# A minibinder against a Nudix hydrolase domain-containing protein

The site on this Nudix hydrolase domain-containing protein poses a mixed chemical problem: a binder must satisfy backbone hydrogen-bonding groups along a β-strand, cover nonpolar side chains and accommodate charged ones nearby. All structures and binding effects described here are computed, not measured.

Target sequence: MFLFRYDNEEVGVHWAMPGGGLDPGETPREGALRELREETGWTDVVPGPLLCTWEHDYTRAGVPVRQHEHVFLGEGPHRQPVGDLVPAHREDGILTWRWWTPAELAVAGEALWPPQLPELLAKRARRTGAAPEHLGFVPGGRAGRG

Starting 75-residue minibinder: MTEEEARRIAEDVRRRLAAGEPPDKARFLAALEEADREGGDPERYPALFAAYRAYVREFGVDIIYERDRYKLLLL

This is the structural model for those sequences.
């Protein structure tokens, strides 16, 4: 699983999937692919079904926000990001990236967004084509540090 | 939404807060959601997000700035 490492002053260090918001006229998958290309340089990822949704509250630069996350599966080769990505990573607060195995995620020492990610992957490994999981509201970053 | 339009909404919210009157929550929330569709950068609409911080300080989070993010999990 490909994840970026972030360090937000109010929530601390965490690993999360690439993505972002939508430009005008984009579908959710189109926006996710555009953000992925901007953050990795990859243009050949195939978007798949919705895996999960979840919600959380946090403060971004002094602005309280409720974030609704929509996570789609994506298919592409295991590879490193390509191109000059330092400006985009600096803008988005990305510190580094890593390809994780499921075993590594199960014992991760730093927070995962969502924290249920290892469980979701285990469930999917048993049942392909499962309906998306609507996890609901996950308490803020302090509650997610555990 | 234009910066001038956002500023007018923010000014109305702050004026009503100062007068002890309830702001127009629906109009305010719609402006915050539109700002998010345009990238959610507080610097583009500084008066709007300043009004939001003042609102939360006075009334708590009975309206909340909400945004959607669309992510890809590559296995």
């Amino acid at each position: 699983m490909f994840l970026f490492r972030y360090d937000n002053e109010e929530v601390g260090v965490h690993w999360a999937m690439p993505g972002g918001g939508l430009d005008p006229g984009e579908t959710p998958r189109e926006g996710a692919l555009r953000e992925l290309r901007e953050e990795t340089g990859w243009t050949d990822v195939v978007p798949g079904p919705l895996l999960c949704t979840w919600e959380h509250d946090y403060t971004r630069a002094g602005v309280p926000v409720r974030q609704h996350e929509h996570v789609f599966l994506g298919e592409g080769p295991h590879r490193q990001p390509v191109g000059d990505l330092v400006p985009a990573h600096r803008e988005d607060g990305i510190l580094t990236w890593r390809w994780w195995t499921p075993a590594e995620l199960a014992v991760a020492g730093e927070a995962l967004w969502p924290p249920q990610l290892p469980e979701l992957l285990a469930k999917r490994a048993r049942r392909t084509g499962a309906a998306p999981e609507h996890l609901g509201f996950v308490p803020g970053g302090r509650a997610g540090r555990g | 939404m234009t910066e001038e339009e956002a500023r007018r909404i923010a000014e109305d919210v702050r004026r009503r807060l100062a007068a002890g009157e309830p702001p127009d929550k629906a109009r305010f929330l719609a402006a915050l959601e539109e700002a998010d569709r345009e990238g959610g950068d507080p610097e583009r609409y500084p008066a709007l997000f300043a009004a939001y911080r003042a609102y939360v300080r006075e009334f708590g989070v009975d309206i909340i700035y909400e945004r959607d993010r669309y992510k890809l999990l590559l296995l």

The binder's C-terminal strand pairs with target residues 66–74, while its third helix lies against target V63 and P64. Each step edits the baseline, meaning the best design so far, and is compared with it. Edits always refer to the binder.

## The strand and its surroundings

Step 1 combines D68→F in the strand with L74→W in the tail, and predicted affinity is essentially unchanged. Binder F68 trades a hydrogen bond to target H70 for packing against target H68. The tryptophan keeps the leucine's partners, including target F2, L36, W42, V45 and W99, and adds target G76, suggesting that this nonpolar pocket has room for a larger ring.

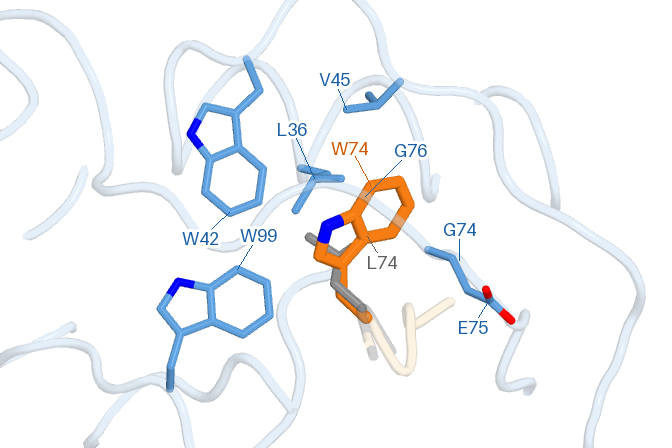
L74→W near target L36, W42, V45 and W99, with the old side chain gray, the new one orange and target residues blue. In every panel, a dashed line is a polar contact in that particular model; the text goes by what most predictions agree on, which may be fewer bonds.

With R37→E and E66→Q in step 2, predicted affinity holds level. Binder position 37, in the second helix, gives up only a glancing contact with target L22. At the start of the strand, glutamine packs on target R66 and hydrogen-bonds to target H68 just as glutamate does.

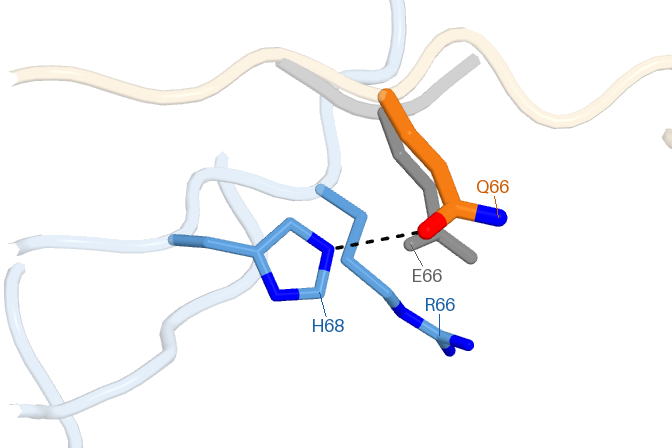
E66→Q beside target R66 and H68.

Step 3, G40→Q, makes no appreciable difference to predicted affinity. This binder loop residue bonds to target R60 through its backbone, which glutamine can also supply, and the added side chain finds no new partner.

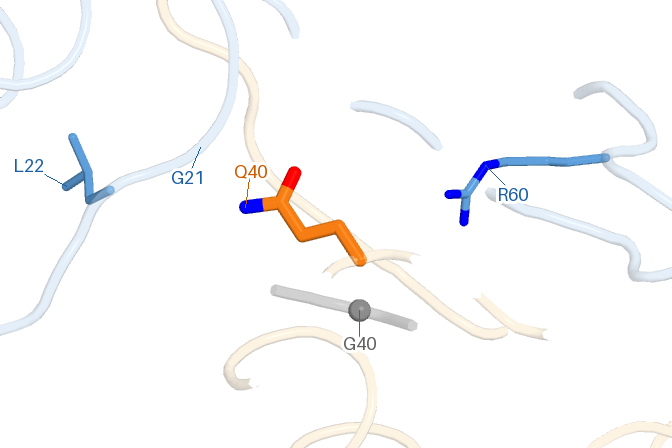
G40→Q near target G21, L22 and R60.

Predicted affinity stays about the same in step 4, which pairs the strand edits K71→R and L72→I. Arginine preserves the salt bridge to target E69 and adds a hydrogen bond to the backbone of target M17. Isoleucine retains target A32 and the backbone bond to target P18 but loses target L33, L36 and F72, a loss that is either cheap or offset by the arginine.

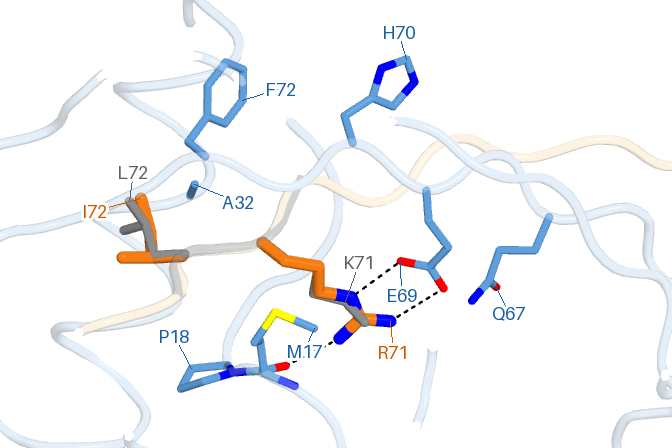
K71→R and L72→I among target M17, P18, A32, E69 and F72.

A50→G, in step 5, leaves predicted affinity where it was. Neither residue makes steady target contact from the binder's third helix. Binder Y52 loses its hydrogen bond to the backbone of target P64, apparently at little cost.

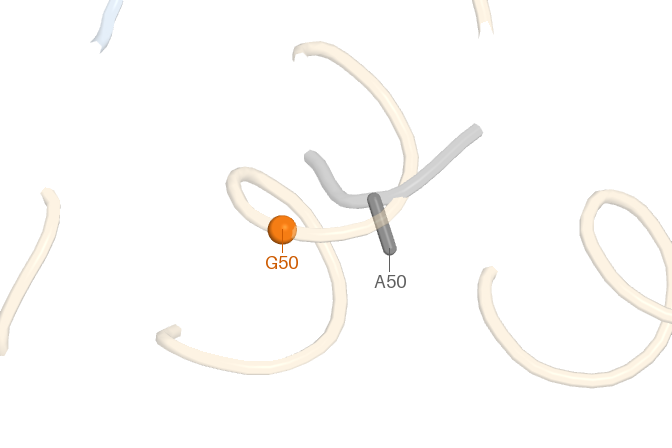
A50→G, with no target residue close enough to draw.

Step 6 reverses a charge with E66→R, yet predicted affinity is steady. The new arginine still hydrogen-bonds to target H68 and packs against it instead of target R66. A negative charge therefore seems unnecessary here, despite the neighboring target arginine.

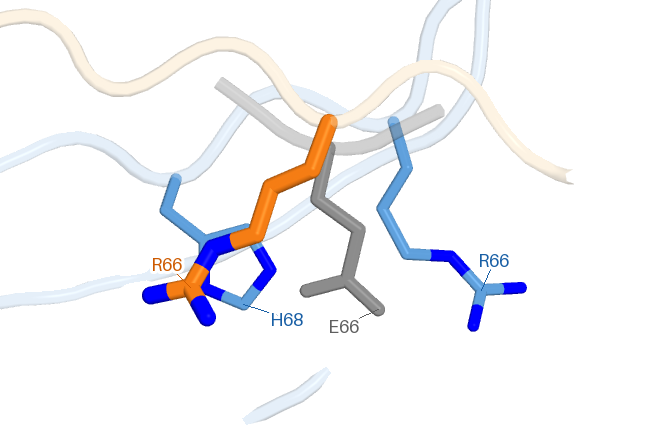
E66→R beside target R66 and H68.

In step 7, Y70→M and L72→Y enter the strand together, and predicted affinity falls. The variant has no reliable bound pose, so its contacts cannot be read. In the baseline, binder Y70 lies against target L22, P28, H70 and F72, and binder L72 against target A32, L33 and L36. Removing one ring or crowding in another could spoil this fit, but the edits cannot be separated.

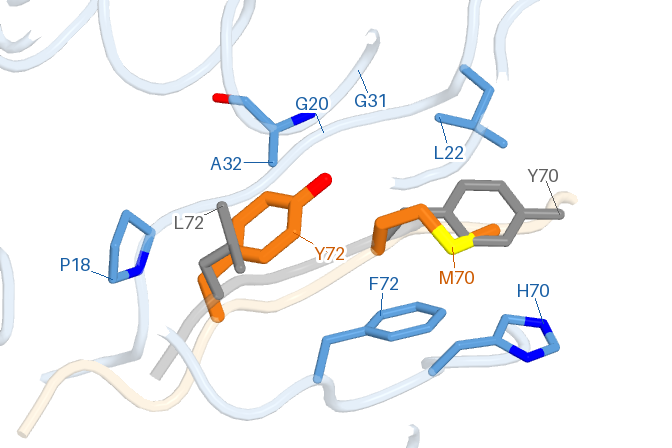
Y70→M and L72→Y near target P18, L22, A32, H70 and F72.

## The tail and the paired strand

Step 8 makes the terminal edit L75→M, with no clear change in predicted affinity. Methionine keeps the packing on target M1 and L73, reaches target L121 and gains a backbone bond with target G74. These additions may count for little at a chain end.

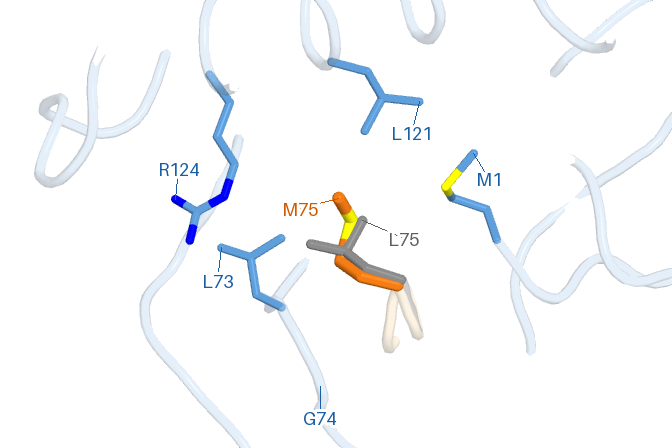
L75→M near target M1, L73, G74, L121 and R124.

Predicted affinity falls in step 9, after R69→K and L74→E. The model cannot place this binder with confidence. In the baseline, binder R69 packs on target G20, G21 and Q67, while binder L74 fills the pocket by target W42 and W99. A carboxylate in that nonpolar setting is the likelier cause, since shedding its water is costly, although the lysine may contribute.

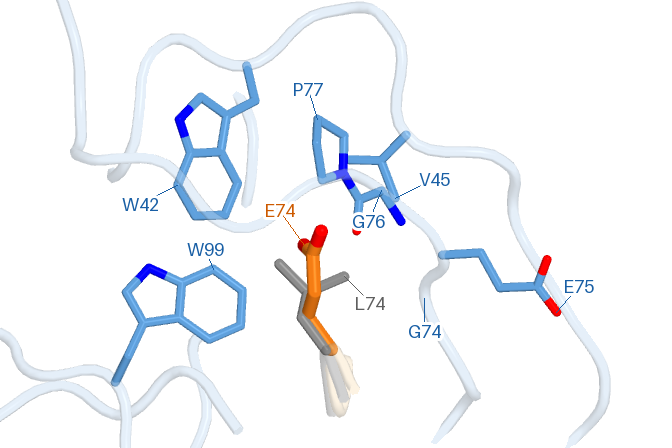
L74→E near target W42, V45, G74 and W99.

Step 10 lengthens a strand side chain with D68→E, and predicted affinity barely moves. Glutamate keeps the hydrogen bond to target H70 and adds packing on target H68, so either acid appears to suit these histidines.

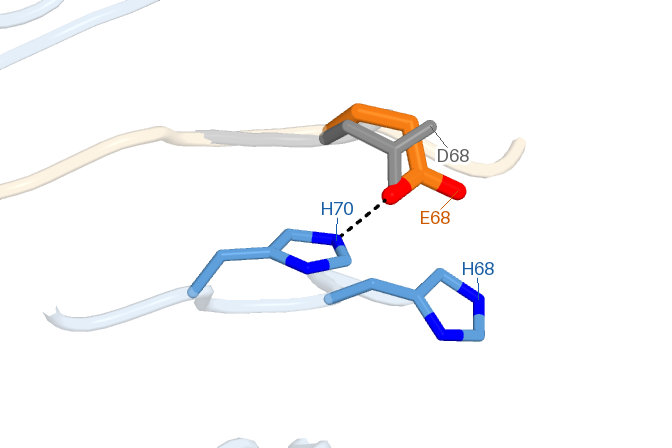
D68→E beside target H68 and H70.

Combining I64→M with D68→E in step 11 again leaves predicted affinity flat. In the loop before the binder's strand, methionine rests on target R66 as isoleucine does, while the glutamate repeats its contacts with both histidines. The pairing largely exchanges like for like.

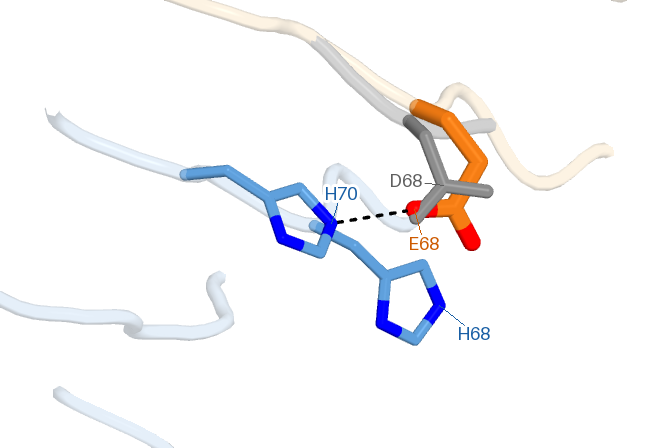
D68→E beside target H68 and H70, in the variant that also carries I64→M.

Step 12 introduces E66→D and K71→N, and predicted affinity is little changed. Aspartate still bonds to target H68. Asparagine replaces the salt bridge to target E69 with a hydrogen bond and keeps the backbone pairing with target H70 and F72, suggesting that a neutral donor can serve here.

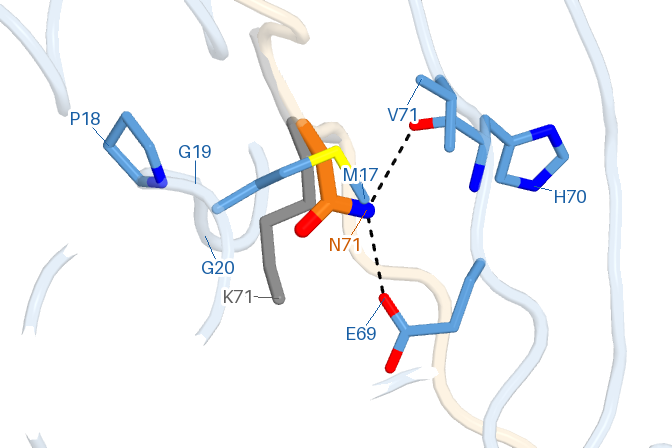
K71→N among target M17, E69, H70 and V71.

R67→L with D68→E, in step 13, gives much the same predicted affinity. Leucine forfeits hydrogen bonds to target Y58 and Q67 but removes a positive charge from beside target R60, and these effects may cancel. Its backbone pairing and its packing on target V65 persist, and the glutamate behaves as before.

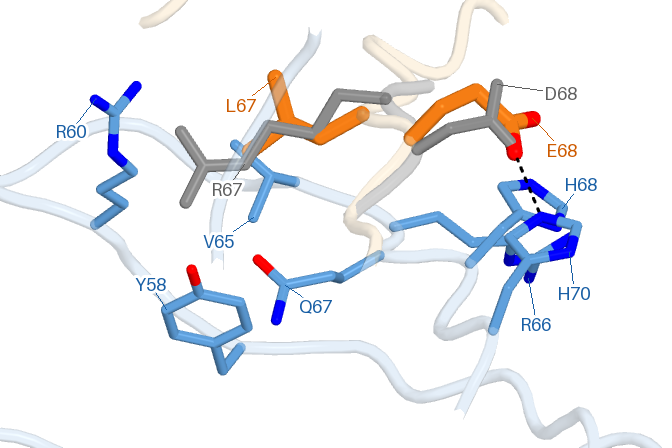
R67→L and D68→E near target Y58, R60, V65, Q67, H68 and H70.

In step 14, R69→Q and L74→I keep predicted affinity near the baseline. Glutamine maintains the strand pairing and still touches target G20 and Q67. Isoleucine loses packing on target F2 but stays against target L36, W42, V45 and W99, consistent with a pocket that accepts various nonpolar shapes. The starting design remains the baseline.

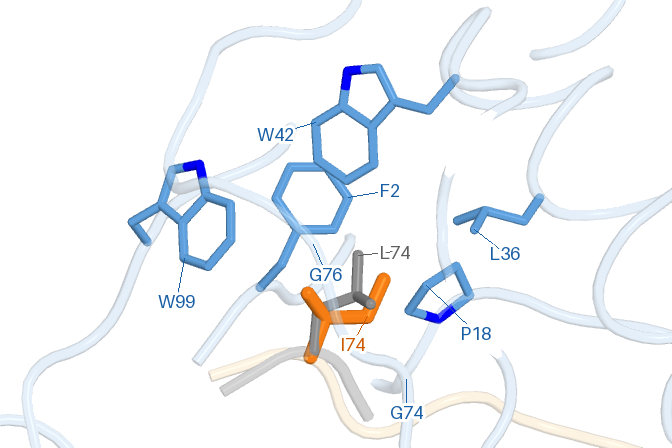
L74→I among target F2, L36, W42 and W99.

## The helical body, loops and strand ends

Step 15 joins R14→L in the first helix with Y45→F in a loop, and predicted affinity rises sharply. Neither position makes steady target contact, before or after. Elsewhere, binder E43 gains a salt bridge to target R60, and binder R53 and V61 settle on target V63 and P64, although that packing also appears in steps with no gain.

The more nonpolar residues may stabilize or reposition the helical body, but the contacts do not establish a cause, and neither edit can be credited alone. Both are carried into the new baseline.

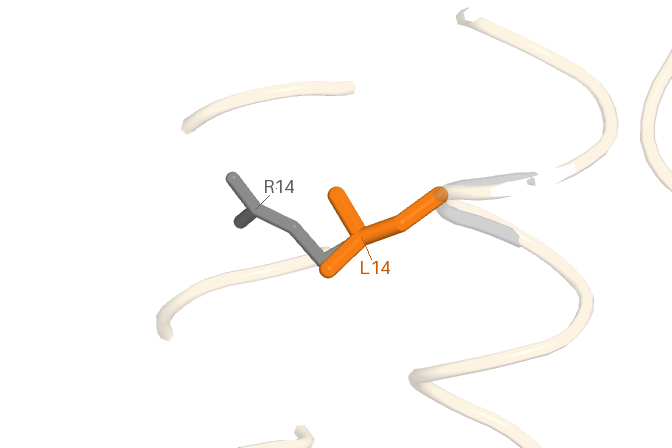
R14→L, with the old binder laid onto the new pose and no target residue close enough to draw.

With E66→P in step 16, predicted affinity falls steeply. Proline loses the hydrogen bond to target H68 and only grazes target R66, while the salt bridge between binder E43 and target R60 disappears. Glutamine, arginine and aspartate all kept the histidine bond in earlier steps. Proline cannot, and its rigid ring probably also distorts the entry to the strand.

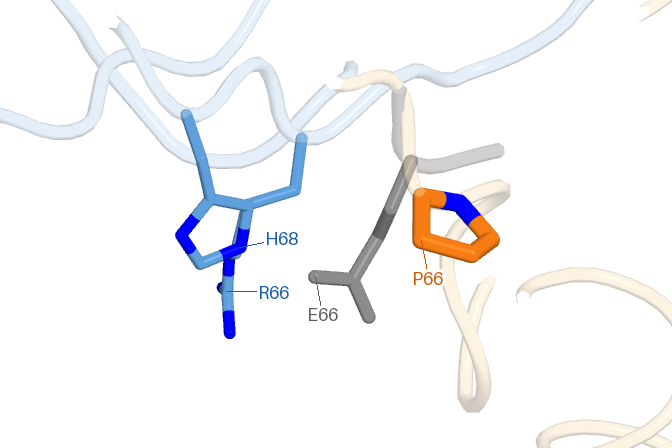
E66→P beside target R66 and H68.

Step 17 makes the loop edit P42→L, and predicted affinity rises. Where proline merely brushes target R60, leucine packs on target V63, and binder R53 gains a hydrogen bond to the backbone of target A61. Better cover of the nonpolar valine plausibly explains the gain, even though binder E43 now lies near the like charge of target E91. The edit joins the baseline.

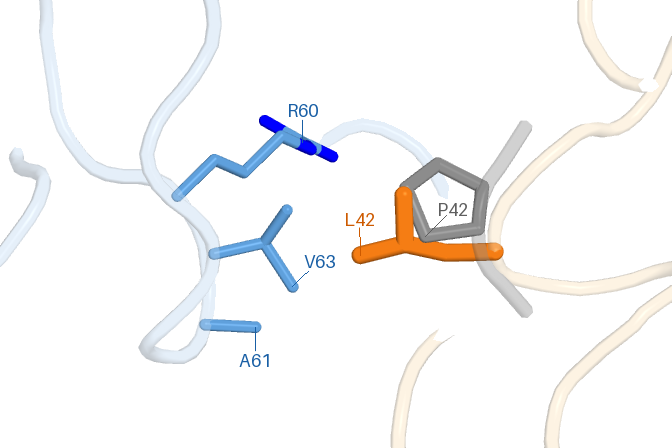
P42→L near target R60, A61 and V63.

Predicted affinity falls with L74→K in step 18. Lysine keeps the backbone bond with target F2 and hydrogen-bonds to the backbones of target G76 and P77, but no longer packs on target F2 or L36. The new polar bonds apparently do not repay the lost nonpolar contact and the cost of placing a charge in this pocket.

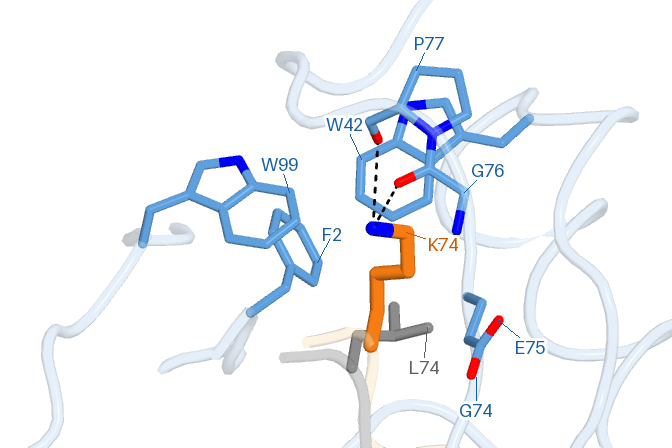
L74→K among target F2, W42, G76, P77 and W99.

Step 19 combines R37→K with E66→Q, and predicted affinity falls. Lysine, like the arginine before it, only skims the target near P24. Glutamine keeps the bond to target H68, and its packing shifts there from target R66. These small differences do not explain the decline, and since E66→Q was tolerated with another partner and baseline in step 2, neither edit can be singled out.

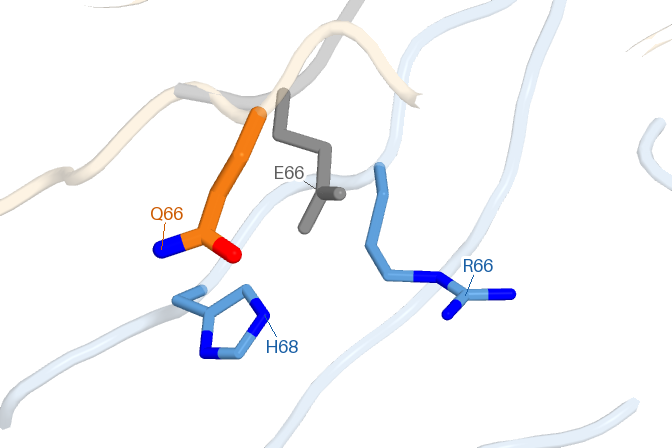
E66→Q beside target R66 and H68, in the variant that also carries R37→K.

## The interface as a whole

The best design is the baseline from step 17, carrying R14→L, P42→L and Y45→F. Its predicted affinity is far above that of the start, and its interface is modelled with confidence.

Final sequence: MTEEEARRIAEDVLRRLAAGEPPDKARFLAALEEADREGGDLERFPALFAAYRAYVREFGVDIIYERDRYKLLLL

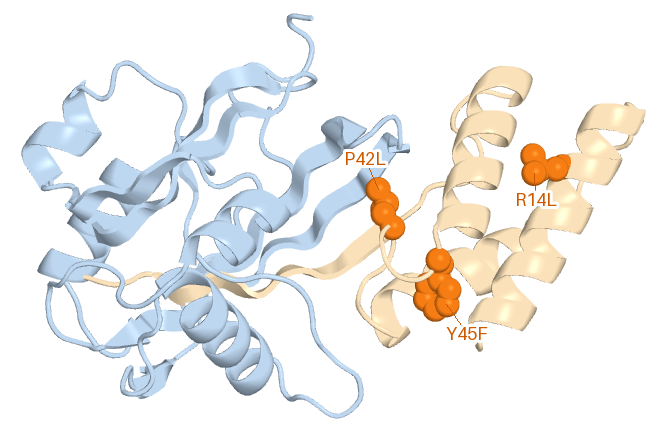
The final complex, with the target pale blue, the binder pale orange and side chains that differ from the start as orange spheres.

The predictions favor a binder that pairs its backbone with target residues 66–74 and holds the other side of its strand against target P18 and G20. Along that strand, they support keeping an aromatic residue at binder position 70 and an aliphatic one at 72, though the evidence comes from paired edits. Position 74 needs a nonpolar side chain for the pocket lined by target F2, L36, W42, V45 and W99. Position 66 suits a polar residue that reaches target H68, and 71 a hydrogen-bond donor for target E69. Positions 67–69 tolerate some variety, but no strand or tail edit tried raises predicted affinity.

The predicted gains come from the binder's body: leucine at 42, joining F49, Y52 and R53 around target V63, and the L14 and F45 pair away from the interface. The computed results argue against proline at 66, a charge at 74, methionine at 70 together with tyrosine at 72, and lysine at 37 together with glutamine at 66.